The target was a bacterial dTDP-glucose 4,6-dehydratase: MEEVFNAHNFTAVFNLAARAGVRASLEYPDLYRRTNVFGEENILKCQVKYGVRKHVVASSSSVYAGCAMPFREDAALGRMQSPYAETKRAAELLAQEYHRNHGLDVTVLRYFTVFGPAGRPDMAPYRFVHWVATGQPITLFGDGSQSRDFTYVDDIARGTILAAKPLGYEVINLGGGNRPLTIRSMITLLEGFLGRKAVIDQQPANPLDMTDTQADIGKAGRLLGWRPLVSPENGFRKTIDWYVANRDWLKGIGS

The starting design was a minibinder of 65 residues: MVKELIKIIKKSFMGEIKNLKKSPSGLIYVLGGFVFLFENEEDQKQFEKELKELEKDEREGKENN

Modelled complex:
Amino acid sequence: MEEVFNAHNFTAVFNLAARAGVRASLEYPDLYRRTNVFGEENILKCQVKYGVRKHVVASSSSVYAGCAMPFREDAALGRMQSPYAETKRAAELLAQEYHRNHGLDVTVLRYFTVFGPAGRPDMAPYRFVHWVATGQPITLFGDGSQSRDFTYVDDIARGTILAAKPLGYEVINLGGGNRPLTIRSMITLLEGFLGRKAVIDQQPANPLDMTDTQADIGKAGRLLGWRPLVSPENGFRKTIDWYVANRDWLKGIGS
Amino acid sequence: MVKELIKIIKKSFMGEIKNLKKSPSGLIYVLGGFVFLFENEEDQKQFEKELKELEKDEREGKENN
């Protein structure tokens, strides 16, 4: 990492490097700490050493566990409910320390469930599209009444780049801003678009998963001028259109 | 510059770009999940101008494609 900073005249860094997945973080907590915490610390140290003032770091709505909805950036955070959430919160606190003690311009972006075309095979939105399309049983943790503030990837990318502006120190939600969509409603939507009935393999709820997420995005509007432009329904339509156009290739990369 | 960065950020979130040492413009460097901006004074001013235009378009409800 230091060699990269020495070879270039960087003016800003976006740390989008993260291990995601609440369940996987239970099995591999050291990997999550190394990636999400040590990786962030290493970047912050290099930025101070080489005079790179602007830092944007990816955080997560998972830090809001136990908070009242809609989740506001000024909420008093409770106890983190998973190793994943712990690592994201730790990265936030490190970035804040570097702002406070070293004068970095730090923006913490708390992303709400990101989805879109070419989604990661290990993420729920892609897996659900794949399972409905192929007729494989959907692994559903809980009864599907849990809800997520699904945020389309194009909207996320615009919000992320807007955070490159000088802001001093800010924590900003990037969420869908629409009514949260229950997992059951998402499945029904996918069935309609794909013309197939889902086969559900219901499993016990994961007590470490948050039940519902809904962002307050007022701060992103005020500081960035940002709002989401793609509804969850239209976003899933676009994602499915991409999946259908690419389904033979996708069978080769995972199930 | 801004449009290119938007595309790179999207691909990073979707897992498509891990190690792109320089973007086609030569102004963006990607290593793993880290996206680095490097500018001389002229490129920094151009980036700031484009970023302000993006913010203006967002506030007016325009799509920046």

The site had three parts. The binder's first helix lay against a largely hydrophobic surface that included target L16, V153, A157 and I161. Its second strand and the preceding loop paired with the target backbone between T11 and A17. Its second helix ran past target R158, L162 and K165 toward the loop around G225.

All structures and outcomes described here were computed, and none was measured. Each mutant was built on the best design so far, called the reference, and its changes were carried forward only if it ranked higher.

The first mutant, I9H, altered a first-helix isoleucine that sat among target L16, A157, T160 and I161. With I9H, predicted binding came out far weaker than for the reference. The mutant could not be placed reliably on the target, so its contacts were unknown. A polar ring probably suited this hydrophobic patch poorly.

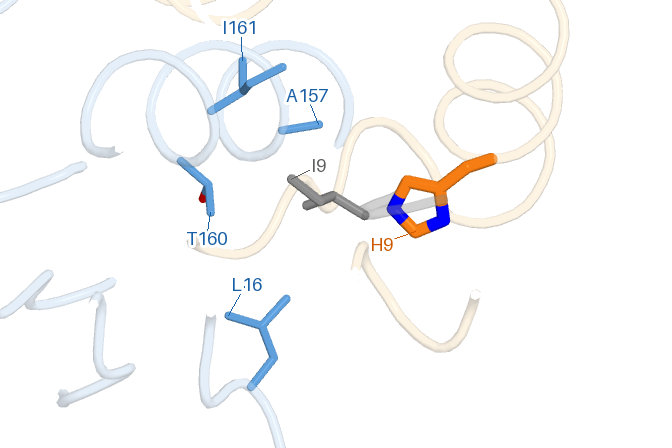
I9H is laid onto the reference pose, with the old side chain gray, the new one orange, and target L16, A157, T160 and I161 blue. The close-ups each come from a single predicted structure, whose polar contacts are dashed; the text follows the consensus of the predictions, so the two can differ.

G61K added a side chain in the binder's tail, where glycine had only grazed target R227. The mutant's predicted affinity roughly matched the reference. The lysine reached target L229 and formed a backbone hydrogen bond with R227, but its charge lay near that of target R158, which may have cancelled any gain.

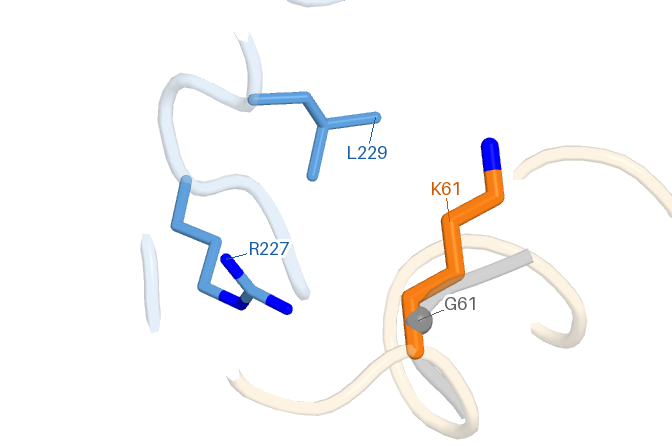
G61K is shown with target R227 and L229.

S12V replaced a first-helix serine that had scarcely met target L16. The predicted effect on affinity was beneficial, and this mutant became the reference. Valine rested against L16, probably extending the helix's hydrophobic face. Elsewhere, binder I9, F34 and E63 gained contacts with target F14, G39 and L229, respectively.

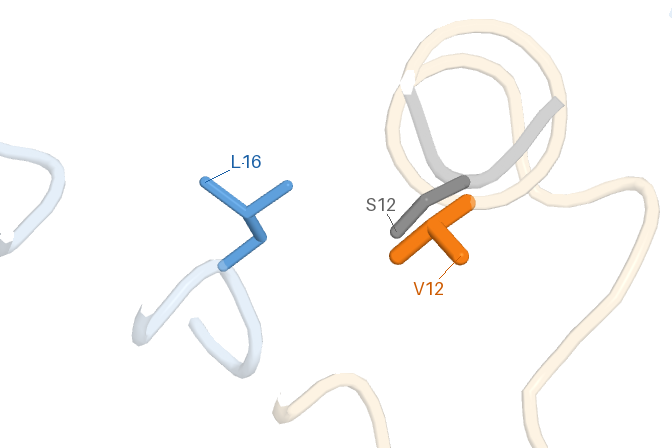
S12V is shown beside target L16.

R59K+N65F changed an arginine that touched target G225 and hydrogen-bonded to the backbone of G221 and R222, along with a terminal asparagine that brushed target D154. The pair compromised predicted affinity. Lysine kept only the G225 contact, phenylalanine skimmed target R158, and binder E58 and E63 came away from target L162 and L229. The lost hydrogen bonds may have mattered, but neither change was tested alone.

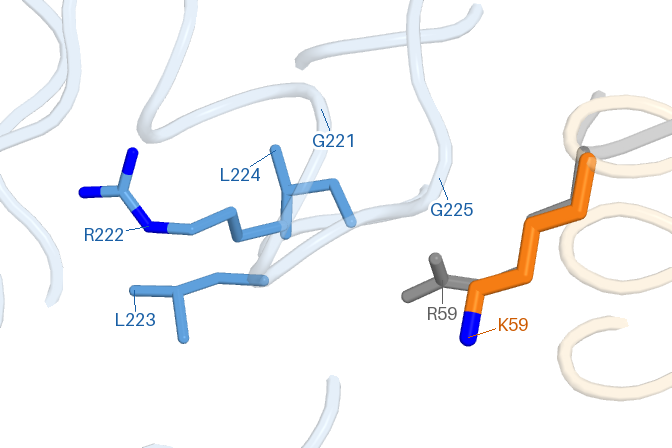
R59K is shown with the target segment from G221 to G225.

E55H removed a second-helix glutamate that lay against target L162 and L224 and formed a salt bridge with K165. Under E55H, modelled binding was worse. Histidine hydrogen-bonded to the backbone of target G225 instead, while binder L51 lost touch with target A164 and K165. The new bond apparently did not repay the loss of the salt bridge and nearby packing.

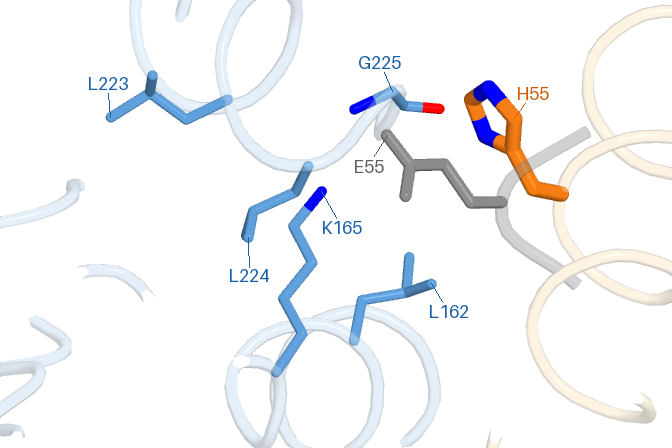
E55H is shown with target L162, K165, L224 and G225.

F34V shrank a second-strand residue that spanned target M1, N15, A17, G39 and I43. Binding after F34V was predicted to be about the same. Valine retained only N15 and I43, so the full reach of the ring seemed dispensable, perhaps because β-branched residues suit strands well.

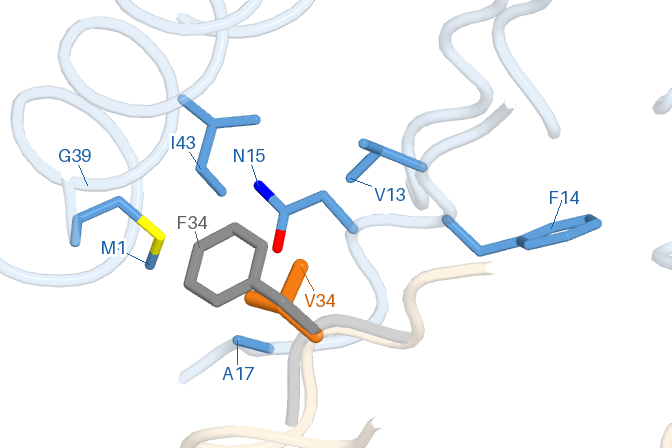
F34V is shown with target M1, N15, A17, G39 and I43.

I9K+F36L altered both helix and strand. Binder I9 had contacted target F14, L16, A157, T160 and I161, and binder F36 had contacted target M1, F5, F10, V13 and I43. With both changes, computed binding came out far weaker than for the reference, and no trustworthy model of the complex emerged. A charge in the hydrophobic patch was the likelier cause, given I9H, although F36L could have contributed.

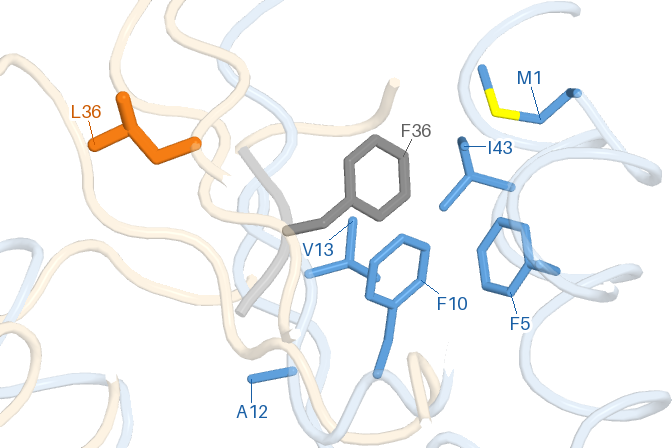
F36L is laid onto the reference pose among target M1, F5, F10, V13 and I43.

F36M changed that same phenylalanine alone, in its hydrophobic cluster around target F5 and F10. The mutant's expected affinity was about level with the reference. Methionine gave up target M1 and I43 but held F5, F10 and V13, suggesting that a flexible nonpolar chain could stand in for the ring.

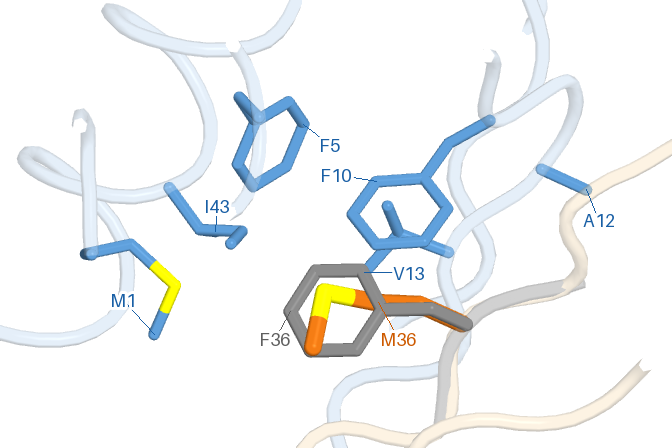
F36M is shown with target M1, F5, F10, V13 and I43.

L51Y enlarged a second-helix leucine seated against target I161, L162, A164 and K165. The predicted effect on affinity was strongly detrimental. Tyrosine kept all but A164 and hydrogen-bonded to the L162 backbone, yet binder L5 and I9 lost target F14, and binder F47 lost target A164. The larger ring probably disturbed the seating of both helices.

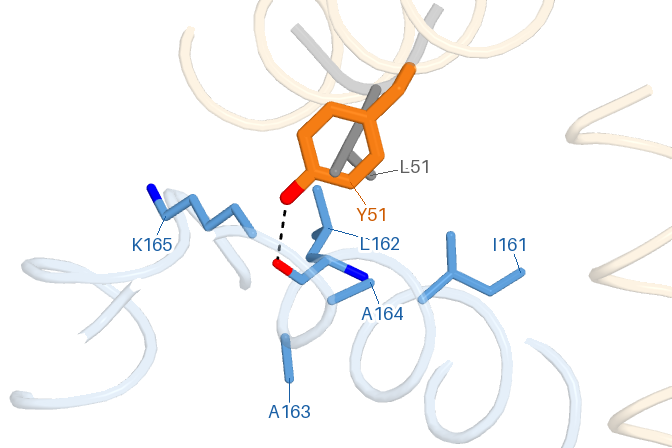
L51Y is shown with the target segment from I161 to K165.

F13L+E58I changed a residue in each helix. Binder F13 had touched target L16, Y111, V114 and I156, while binder E58 had touched target L162 and formed a salt bridge with R158. The pair boosted predicted affinity and joined S12V in the reference. Leucine exchanged target V114 for V153. Isoleucine lay against target R158, W226, R227 and L229, with a backbone hydrogen bond to R227, and binder E63 gained a salt bridge with target K238. This broader packing may have outweighed the lost charge pair, but the credit could not be assigned to either change.

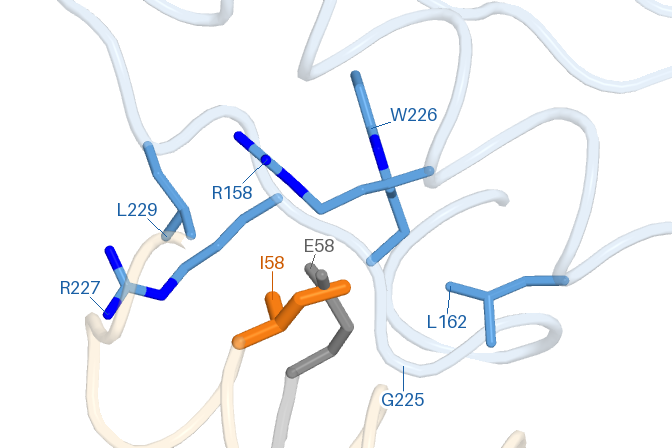
E58I is shown with target R158, L162, W226, R227 and L229.

L5W+E16L replaced a first-helix leucine touching target F14 and I161 and a loop glutamate touching target A118. Under these changes, predicted binding was far worse. Tryptophan kept I161 but lost F14, whereas the new leucine still met A118. A poor fit of the bulky indole was plausible, though it was not tested separately.

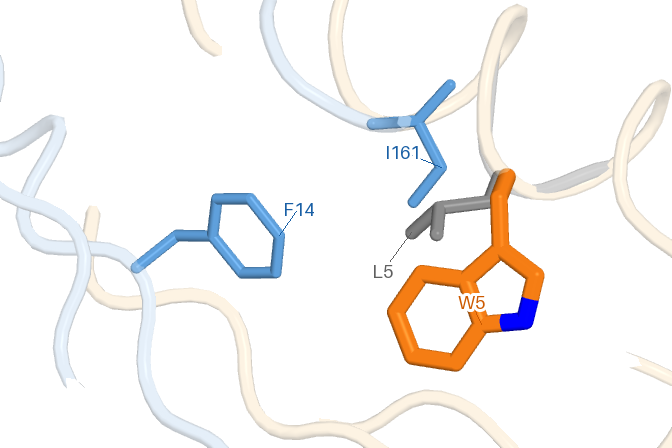
L5W is shown with target F14 and I161.

F34L returned to the strand phenylalanine that covered target M1, N15, A17, G39 and I43. Binding after F34L was computed to be weaker. Leucine retained M1, N15 and I43, but binder L31 and F36 both lost target M1, and F36 also lost I43. Since the smaller valine had been tolerated in an earlier reference, lost bulk did not explain this. Leucine's different branching may have unsettled its neighbours.

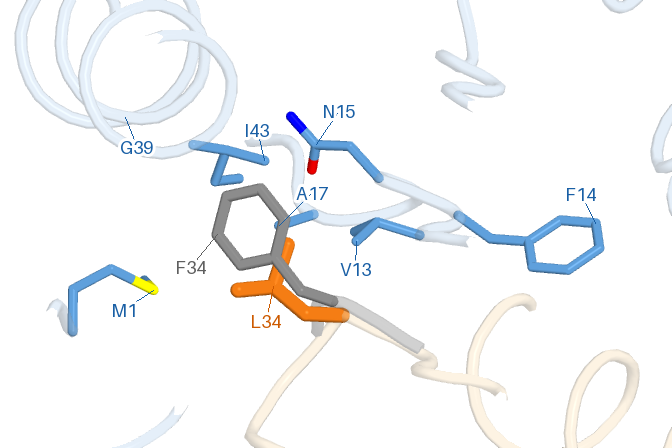
F34L is shown with target M1, N15, A17, G39 and I43.

F38N put a polar residue at the end of the second strand, where phenylalanine had made only glancing contact with target N9 and F10. With F38N, predicted binding came out stronger than for the reference, and the change was kept. Asparagine met target H8 and F10 and hydrogen-bonded to the N9 backbone. Binder E39 also paired its backbone with target N9, and both E39 and binder Q44 reached target T11. The smaller residue seemed to let the strand pairing run further.

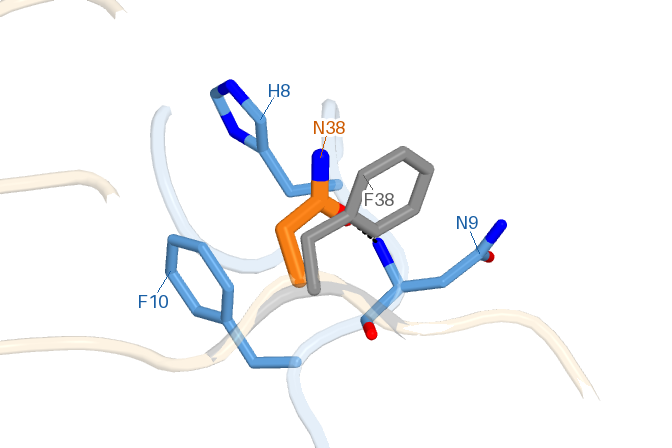
F38N is shown with target H8, N9 and F10.

E16Q neutralised the binder's loop glutamate, which now rested on target G119. The mutant's modelled affinity approximately matched the reference. Glutamine touched target A118 instead, and the negative charge appeared to contribute little.

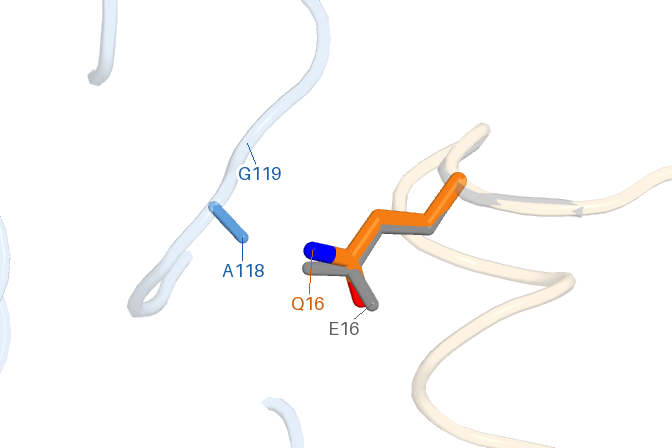
E16Q is shown with target A118 and G119.

E16R reversed the charge of the same glutamate beside target G119. Essentially no effect on affinity was predicted. Arginine touched target A118 and hydrogen-bonded to the backbone of A118 and G119. Such bonds may merely have replaced bonds to water.

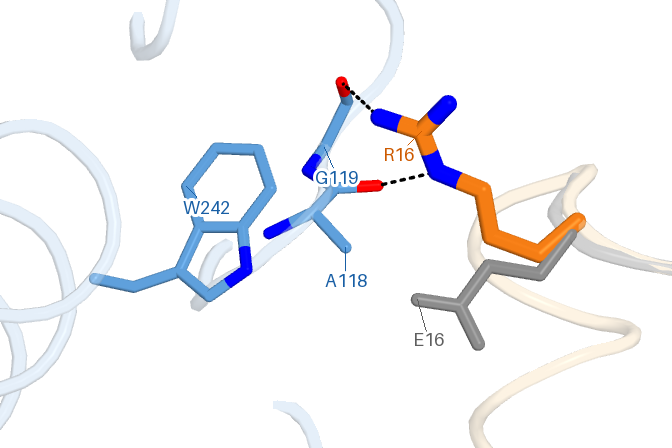
E16R is shown with target A118, G119 and W242.

F36W+L37M changed adjacent strand residues. Binder F36 had nestled among target F5, F10, V13 and I43, while binder L37 had touched target A12 and F14 and paired with the backbone of T11 and A12. The two changes severely compromised predicted affinity. Both new residues only skimmed the target, and the backbone bonds at position 37 disappeared. Tryptophan may have been too large for a site that accepted methionine, prying the strand away, but L37M could not be excluded as a cause.

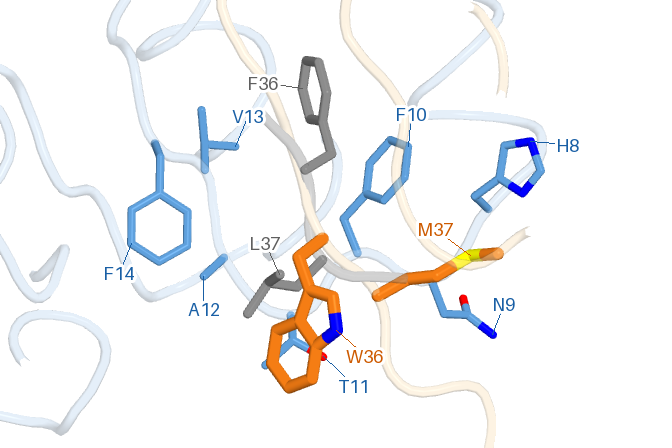
F36W+L37M is shown with the target segment from H8 to F14.

R59E reversed the charge of a second-helix arginine whose only contact by then was a backbone hydrogen bond with target R227. Under R59E, predicted binding was essentially unaffected. Glutamate kept that bond, which suggested that it did not depend on the side chain.

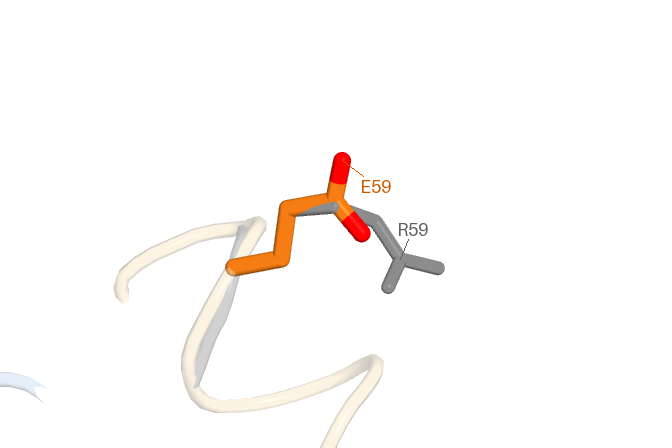
R59E is shown with no target residue near enough to be drawn.

The best design carried S12V+F13L+F38N+E58I and ranked far above the start, with a confidently predicted interface: MVKELIKIIKKVLMGEIKNLKKSPSGLIYVLGGFVFLNENEEDQKQFEKELKELEKDIREGKENN

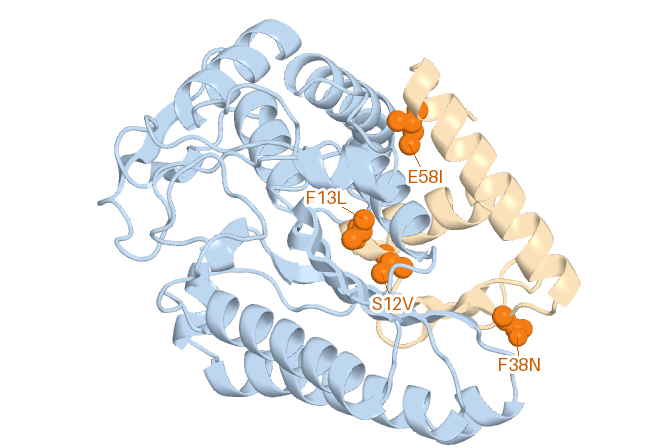
The whole final complex is shown with the target pale blue, the binder pale orange, and the side chains from S12V+F13L+F38N+E58I as orange spheres.

Overall, the predictions favored aliphatic side chains of moderate size on the binder's helices. L5, I9, V12 and L13 covered the surface around target F14, L16 and I161, while L51 met target L162 and I58 reached target W226 and L229, although L13 and I58 were only tested together. Beside this packing, the models preferred glutamate to histidine at binder position 55, opposite target K165.

Along the strand, they favored intact backbone pairing through binder G33, V35, L37 and E39, supported by phenylalanine or valine at 34, phenylalanine or methionine at 36, and asparagine at 38. Binder positions 16, 59 and 61 tolerated the single changes tried. The predictions argued against a polar residue at 9, leucine at 34 and tyrosine at 51, and, on the less certain evidence of paired changes, against lysine at 9 and tryptophan at 5 or 36.